# Reading a Binding Site Through Its Side Chains: A Minibinder Against a DUF7662 Domain

## Leu84 and its surroundings

Start with the target's Leu84, a greasy side chain displayed on a loop. Near it lies an acidic stretch, Asp78, Glu79 and Asp81. Farther along are Gly24, at the edge of a strand, and the positively charged pair Arg26 and Arg27. A good partner has to satisfy all of these neighbors at once.

The target is a DUF7662 domain-containing protein from a Chloroflexota bacterium.

Target sequence: MPKYEPLREFLSGLPKGQKQVTLGFRRLEELLGDPLPPSALEYEQWWRGGRVKRGRIDANWQDQVQQRAWEEAGWTIDELDLLLKAVTFRRK

The binder is a 91-residue minibinder that meets the target mainly through its second and third helices. In the starting model, binder residues Leu30, Phe31, Arg52 and Tyr55 all touch the target's Leu84.

Starting binder sequence: MTKREILRRIQEKLERADEDNILKVAKEFLFKVVNYEDEFPEPVRRSIRRLRRFYRDIVKNGKAKDRRLLRRLKKAAKKTIRIVLEYLERQ

Predicted structure:
Amino acid sequence: MPKYEPLREFLSGLPKGQKQVTLGFRRLEELLGDPLPPSALEYEQWWRGGRVKRGRIDANWQDQVQQRAWEEAGWTIDELDLLLKAVTFRRK
Amino acid sequence: MTKREILRRIQEKLERADEDNILKVAKEFLFKVVNYEDEFPEPVRRSIRRLRRFYRDIVKNGKAKDRRLLRRLKKAAKKTIRIVLEYLERQ
């Protein structure tokens, strides 16, 4: 199973009337069966897409497999809270 | 320790909190509940989500010394934790 398929399945299975869901990062790791990568804990661009060029770091997180997982389920990022370690998805 | 026991201890801290420590206690509550939040029905999830946004707006906008906002945060946190605990007791 692809690493982020459990997230796609979770979001796809939510009732049609539910427009938002918040997952704490530990809860998300439980759904995935794997830890989130360090980049997910540090860079908003890992979630929303974009490029980070800062000192030695030159990374581009456009069109990543994790992003496709929620986008294909019909969901997008509403809020990301790296302080409280949570992500809120919103149904398109 | 069960999630109800943890939340009741945080509720006691919220009751005693003043403007000097309400941000710390609200953060403790939000950090604990976020990993169970998706299991709650919409009214409960909505209350948690509104509280989290309020907390974040205070912190991100440099309002940590605004006494009026901190009093409102305490009131909101007490309401939300009561809603969560009442739901958990019915389960």

Everything said here about structure or binding comes from computed predictions, not measurements, and whether any design really binds is unknown. Each variant below changes the best design so far, and its substitutions are kept only if it becomes the new best.

## The fourth helix and the Arg26–Arg27 backbone

Hey, K75R: good idea or bad idea for predicted binding? The binder's Lys75 sits on helix 4 and has no lasting contact with the target.

Neither, really: predicted binding holds steady, and the best design so far stays as it was. Arg75 doesn't reach the target either. Swapping one positive charge for another away from the interface probably leaves little to gain or lose.

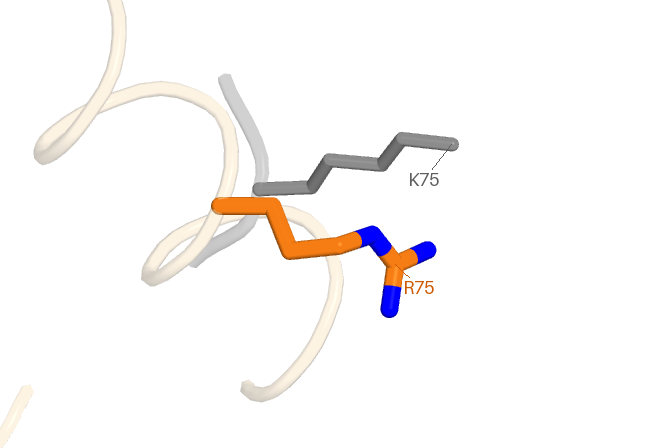
Close-up of K75R, old side chain gray and new one orange, with no target residue (blue) near enough to be drawn. The close-ups each come from a single predicted structure, whose polar contacts are dashed; only those that persist from model to model count as bonds in the text.

True or false: N35L strengthens predicted binding to the target? The binder's Asn35, on helix 2, lies against the target's Gly24, Arg26 and Arg27, and its side chain hydrogen-bonds to the backbone of both arginines.

False; predicted binding gets far weaker, and Asn35 stays. The model finds no trustworthy placement for this variant, so new contacts can't be read. A likely reason is that leucine has no polar group to replace those hydrogen bonds.

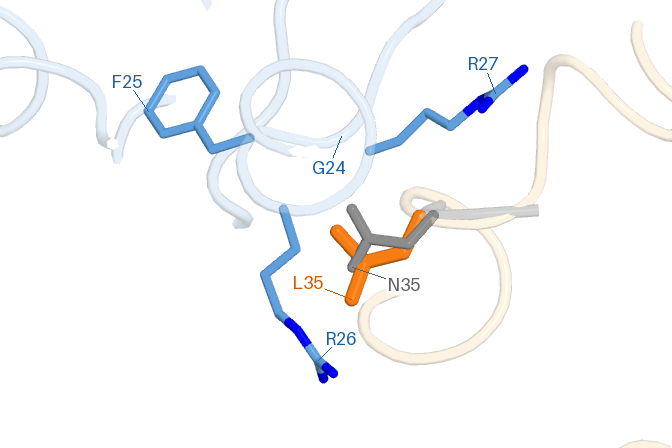
N35L laid onto the earlier design's pose, with target residues Gly24, Phe25, Arg26 and Arg27.

## The acidic stretch and the Thr22–Leu84 face

Does R53A improve predicted binding? The binder's Arg53, on helix 3, forms salt bridges (pairings of opposite charges) with the target's Asp78 and Glu79.

No, it's predicted to be roughly neutral, and Arg53 is kept. Ala53 has no lasting contact of its own, though the binder's Arg56 now rests against Glu79. That neighboring positive charge may partly cover the loss.

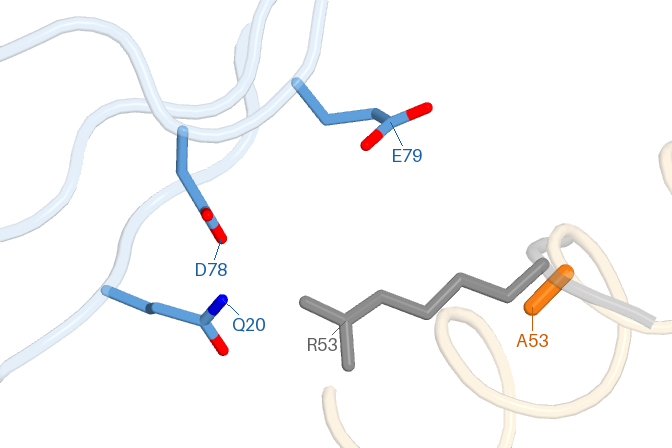
Close-up of R53A, with target residues Gln20, Asp78 and Glu79.

Label the L30Y/R56N variant as gain, loss or neutral for predicted binding. The binder's Leu30, on helix 2, packs against the target's Leu84, while Arg56, on helix 3, forms salt bridges with Glu79 and Asp81.

Loss, and a large one by prediction; neither substitution is kept. With no reliable pose, there are no new contacts to interpret. The pair replaces a greasy residue and removes a positive charge together, so the blame can't be divided.

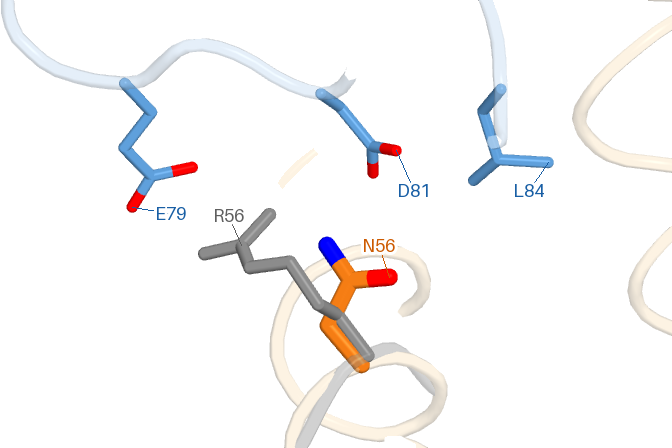
R56N laid onto the earlier design's pose, with target residues Glu79, Asp81 and Leu84.

Is the R45T/R52N variant predicted to bind worse than the best design so far? Both binder residues are on helix 3. Arg45 packs on the target's Gln18; Arg52 hydrogen-bonds to Thr22 and packs on Thr22 and Leu84.

Yes, far worse, and both arginines stay. Again the modelled pose is too uncertain to read. Asparagine is shorter than arginine and may not span the distance from Thr22 to Leu84, but this pair alone doesn't show which change matters.

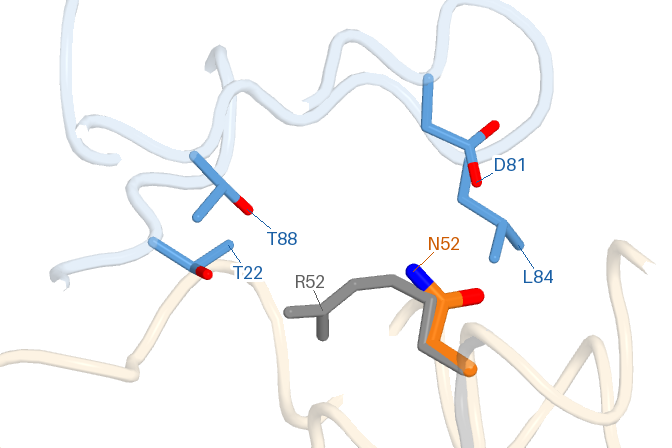
R52N laid onto the earlier design's pose, with target residues Thr22, Asp81, Leu84 and Thr88.

## The Gly24 strand, the Asp81 corner and Arg27

We're deciding which designs to keep, so may I ask whether V34A should bind worse than the best design so far? The binder's Val34, on helix 2, packs on the target's Gly24, and the two residues share a backbone-to-backbone hydrogen bond.

No, it's predicted to bind better, so V34A is carried forward. Ala34 keeps the backbone hydrogen bond. Some neighboring contacts disappear, including Phe31 with Leu84 and Asn35 with Gly24, so the contact list doesn't explain the gain. A smaller side chain may simply suit this close approach.

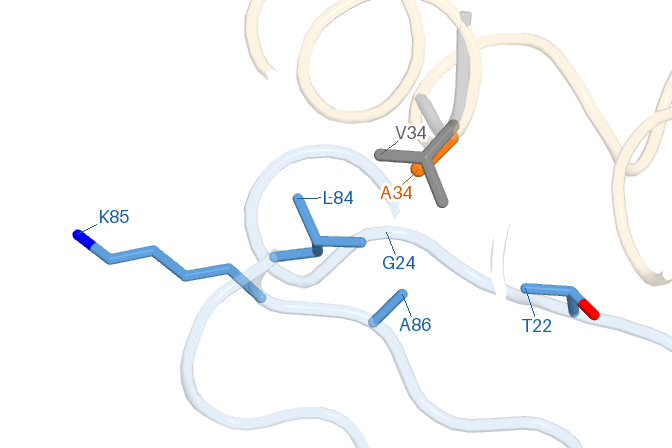
Close-up of V34A, with target residues Thr22, Gly24, Leu84, Lys85 and Ala86.

Hey, R56A: good idea or bad idea for predicted binding? In the current best, the binder's Arg56 only grazes the target's Leu80 and Asp81.

Neither; predicted binding is about level, and Arg56 stays. Ala56 still brushes Asp81. Since the arginine was doing little in this model, trimming it probably costs little.

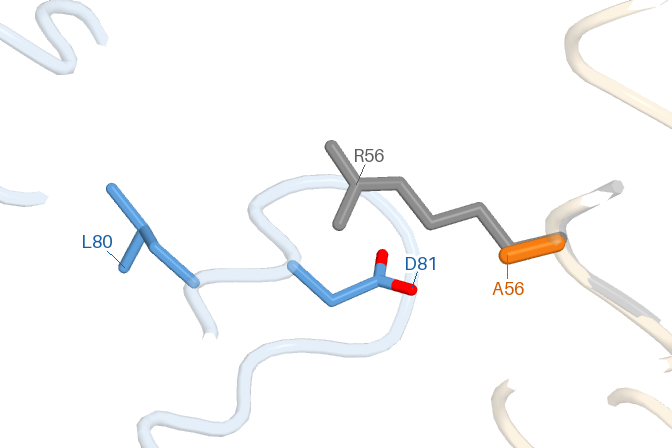
Close-up of R56A, with target residues Leu80 and Asp81.

True or false: L30Y/D38L strengthens predicted binding? On the binder's helix 2, Leu30 packs on the target's Leu84. Asp38 touches Phe10, Leu23 and Arg27, and forms a salt bridge with Arg27.

False; predicted binding drops sharply, and neither substitution is kept. The variant has no dependable pose, so its contacts can't be compared. Two sites changed together, leaving the cause unassigned.

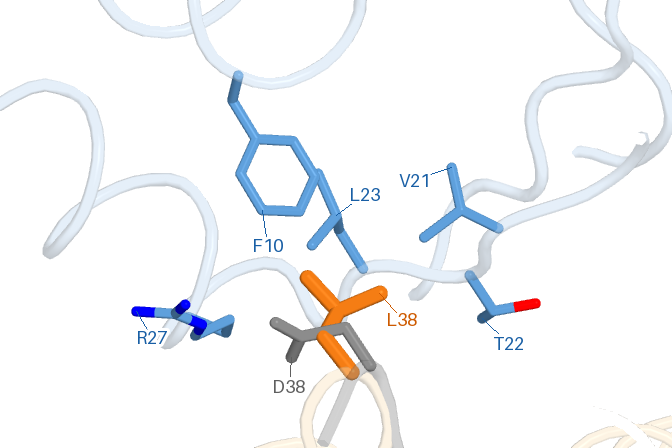
D38L laid onto the earlier design's pose, with target residues Phe10, Val21, Thr22, Leu23 and Arg27.

Does D38L, on its own, improve predicted binding? The starting point is the same binder Asp38, with its salt bridge to the target's Arg27.

No, it makes predicted binding far worse, and Asp38 stays. Leu38 still packs on Phe10 and Arg27, but the salt bridge is gone, and so are contacts from the binder's Arg45 and Arg49 to Gln18 and Gln20. A bulky, greasy side chain is probably a poor neighbor for a charged arginine.

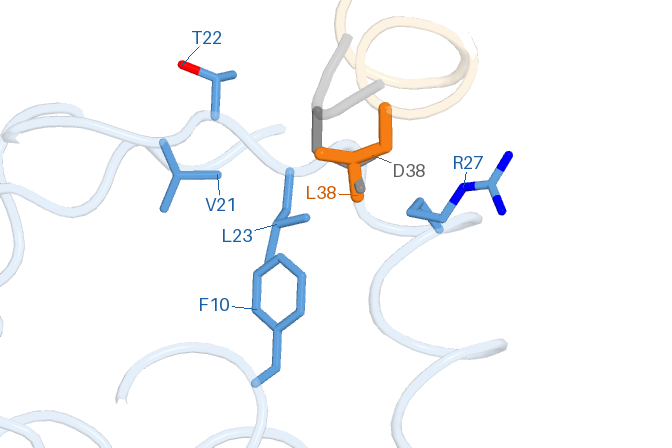
Close-up of D38L, with target residues Phe10, Val21, Thr22, Leu23 and Arg27.

## Leu84, the acidic stretch and the Gln18 end

Label Y55H as gain, loss or neutral for predicted binding. The binder's Tyr55, on helix 3, packs on the target's Leu84.

Gain: predicted binding improves, and Y55H joins V34A in the best design so far. His55 still packs on Leu84, and the binder's Lys27 now does too. Histidine's smaller ring may leave more room there, though the contacts only hint at this.

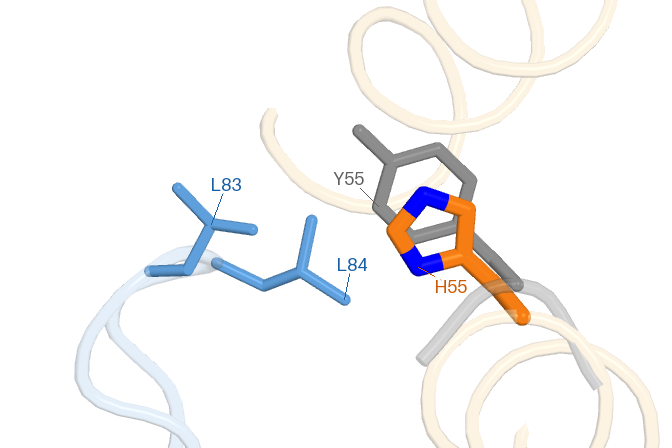
Close-up of Y55H, with target residues Leu83 and Leu84.

Is R53E predicted to bind worse than the best design so far? The binder's Arg53 currently forms a salt bridge with the target's Glu79.

Yes, far worse, and Arg53 stays. The whole pose shifts: Glu53 turns up beside Gln20, hydrogen-bonding to it, and pairs with the target's Arg90, while the binder's Leu30 loses Leu84. Placing a negative charge opposite an acidic stretch likely causes repulsion.

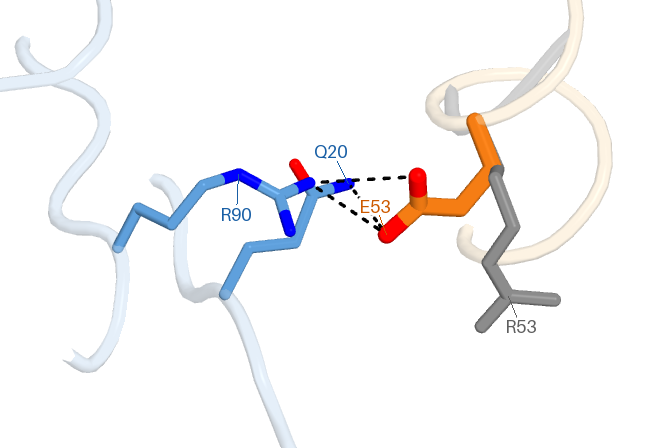
Close-up of R53E, the old binder laid onto the new pose, with target residues Gln20 and Arg90.

Which designs should we keep: would F31Q/V59R be expected to bind worse than the best so far? The binder's Phe31, on helix 2, packs on the target's Lys85. Val59, on helix 3, has no lasting target contact.

No, it's predicted to bind better, and both substitutions are carried forward. Gln31's side chain hydrogen-bonds to the backbone of Leu83 and packs on Leu84. Arg59 forms a salt bridge with Asp81 and packs on Leu83. Polar and charged partners plausibly suit this edge, but the credit belongs to the pair.

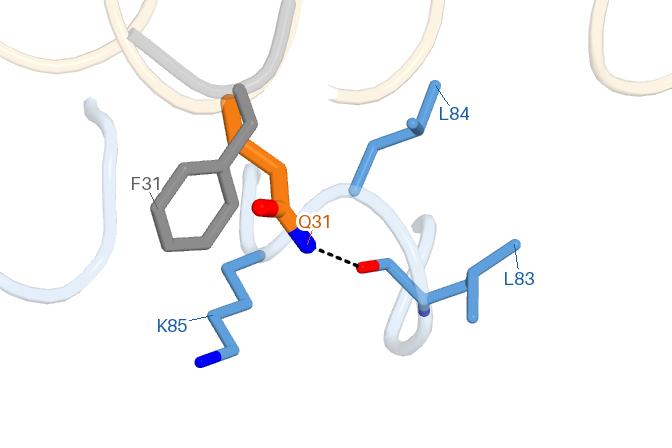
Close-up of F31Q, with target residues Leu83, Leu84 and Lys85.

Hey, E15D/Q31S: good idea or bad idea for predicted binding? The binder's Glu15, on helix 1, has no lasting target contact; Gln31 has the contacts with Leu83 and Leu84 just described.

Neither, really; the prediction is about even, and both residues stay. Asp15 also stays clear of the target. Ser31 hydrogen-bonds to the backbone of Leu84 instead, so a small polar side chain can apparently still serve here.

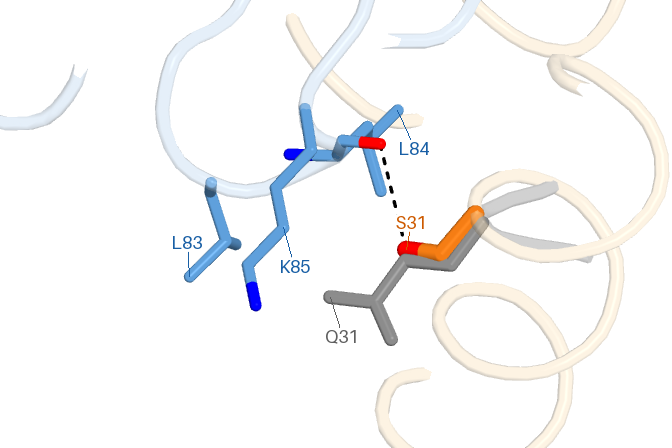
Close-up of Q31S, with target residues Leu83, Leu84 and Lys85.

True or false: R45A strengthens predicted binding? The binder's Arg45 now has only glancing contact with the target's Gln18 and Gln20.

False; predicted binding is essentially unchanged, and Arg45 stays. Ala45 has no lasting contact. So slight a touch was probably contributing little.

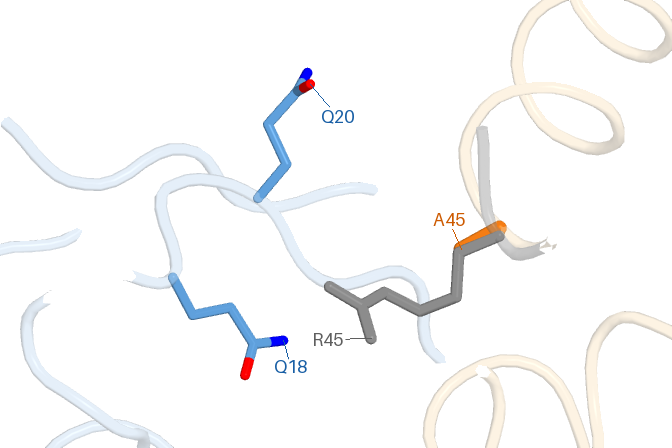
Close-up of R45A, with target residues Gln18 and Gln20.

## The middle of helix 2

Does N35Q/H55L improve predicted binding? The binder's Asn35 hydrogen-bonds to the backbone of the target's Arg26 and Arg27, and His55 packs on Leu84.

No, it's predicted to be worse, and neither substitution is kept. Gln35 still packs on Arg26 but loses the hydrogen bonds, whereas Leu55 keeps its place on Leu84. Glutamine's extra length may spoil the polar match, though the double change prevents a firm assignment.

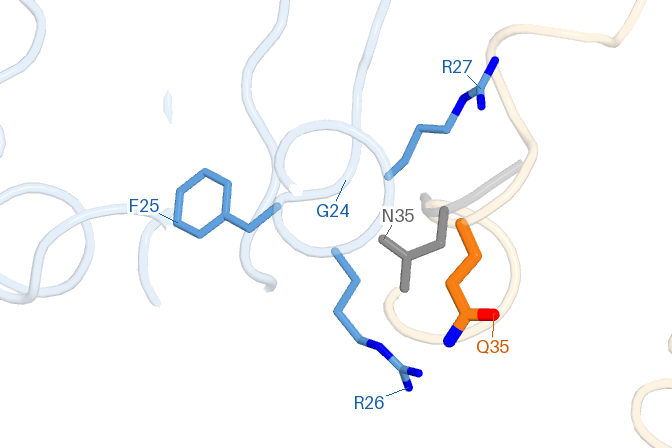
Close-up of N35Q, with target residues Gly24, Phe25, Arg26 and Arg27.

Label A34Y as gain, loss or neutral for predicted binding. The binder's Ala34 shares a backbone-to-backbone hydrogen bond with the target's Gly24.

Loss, and a large one by prediction; Ala34 stays. No credible pose emerges, so the contacts are unknown. Tyrosine is probably too large for a spot where the two backbones come this close.

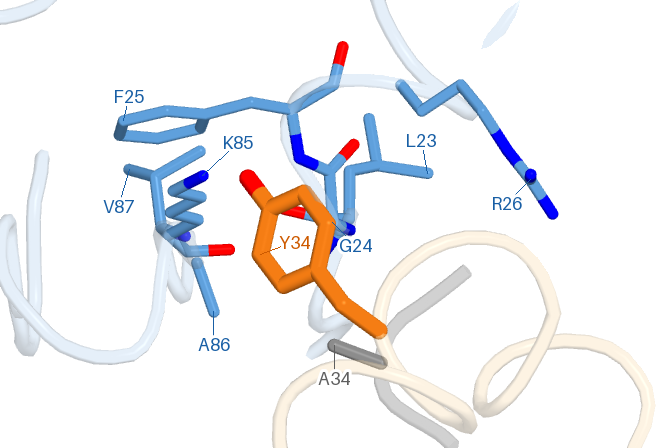
A34Y laid onto the earlier design's pose, with target residues Leu23, Gly24, Phe25, Arg26, Lys85, Ala86 and Val87.

## Glu79, Arg27 and Leu84 again

Is R53Y predicted to bind worse than the best design so far? The binder's Arg53 has its salt bridge with the target's Glu79.

No, they're comparable by prediction, and Arg53 stays. Tyr53 hydrogen-bonds to Asp78 and packs on Glu79. An uncharged polar side chain is apparently acceptable here, since it brings no negative charge.

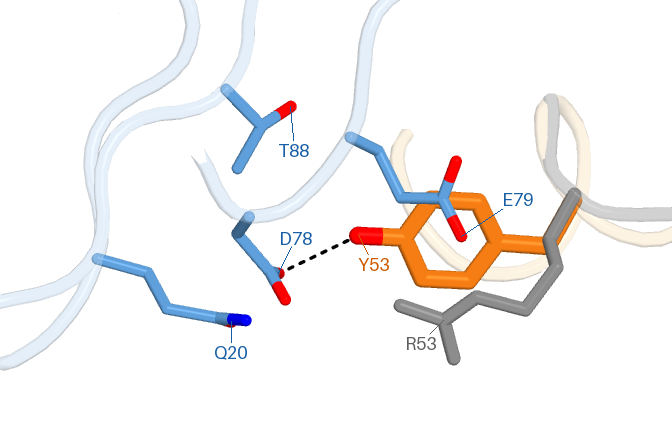
Close-up of R53Y, with target residues Gln20, Asp78, Glu79 and Thr88.

Still choosing what to keep, may I ask whether D38A should bind worse than the best design so far? The binder's Asp38 packs on the target's Phe10 and Leu23 and forms a salt bridge with Arg27.

No, it's predicted to be about the same, and Asp38 stays. Ala38 merely skims Phe10, Val21, Thr22 and Leu23, while the binder's Arg52 picks up Thr22. The salt bridge seems dispensable in this model, perhaps because alanine is small enough to cause no clash.

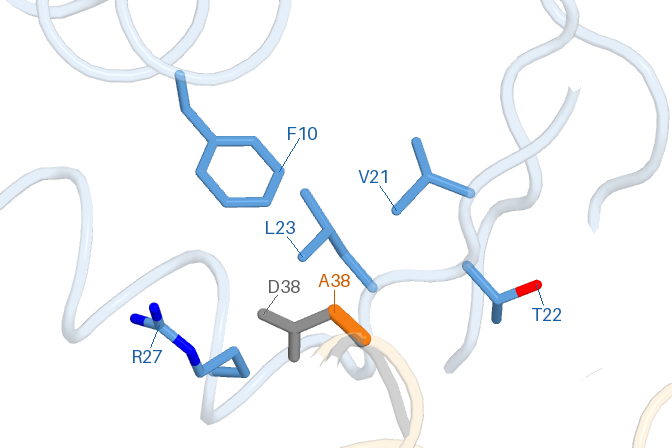
Close-up of D38A, with target residues Phe10, Val21, Thr22, Leu23 and Arg27.

Hey, L30I: good idea or bad idea for predicted binding? The binder's Leu30 packs on the target's Leu84.

Neither; predicted binding holds steady, and Leu30 stays. Ile30 packs on Leu84 as well. The two side chains are similarly greasy and similar in size, which likely explains the tie.

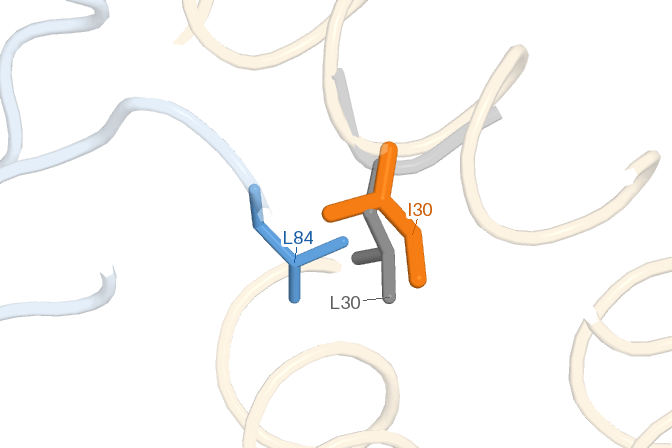
Close-up of L30I, with target residue Leu84.

The overall best design therefore carries V34A, Y55H and F31Q/V59R, and is predicted to bind far better than the starting design.

Final binder sequence: MTKREILRRIQEKLERADEDNILKVAKEFLQKVANYEDEFPEPVRRSIRRLRRFHRDIRKNGKAKDRRLLRRLKKAAKKTIRIVLEYLERQ

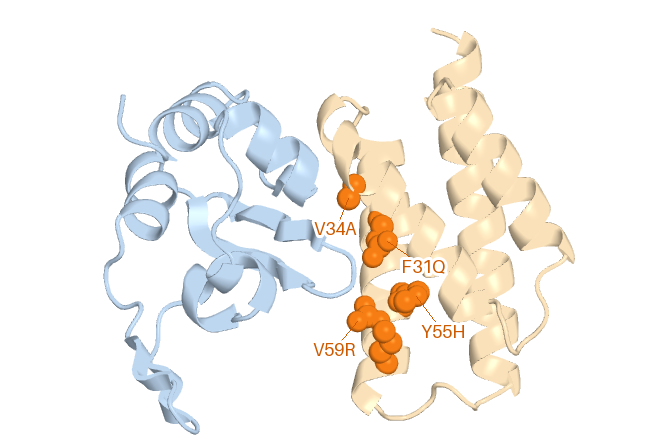
The whole final complex, target pale blue and binder pale orange, with side chains that differ from the start as orange spheres.

## What this target wants from a binder

The predictions favor a small residue at binder position 34, beside the target's Gly24: alanine beats valine, and tyrosine fares very badly. At 35 they favor asparagine, whose side chain reaches the backbone of Arg26 and Arg27. Leucine there is strongly disfavored; glutamine looks doubtful, but was tried only alongside H55L.

Facing Leu84, leucine and isoleucine serve equally at position 30. Tyrosine there appeared only in failing pairs, so its own effect is open. Histidine is preferred to tyrosine at 55. Glutamine at 31 and arginine at 59 help as a pair, reaching Leu83, Leu84 and Asp81; serine at 31, tested with E15D, holds level.

Opposite Asp78 and Glu79, position 53 accepts arginine, alanine or tyrosine, but glutamate is strongly disfavored. Near Arg27, position 38 accepts aspartate or alanine, but not leucine.

Arginine is worth keeping at 52. Its loss was tested only with R45T, but R45A proved harmless in a later design, which points suspicion at 52 without settling it. Arginine at 56 could become alanine when it barely touched the target; that was not retested after it gained a modelled salt bridge with Glu44.

In short, the predictions favor keeping residues small near Gly24, polar groups where the target's backbone is exposed, and greasy contact on Leu84. They advise against bulk at 34, negative charge at 53 and a large greasy side chain at 38.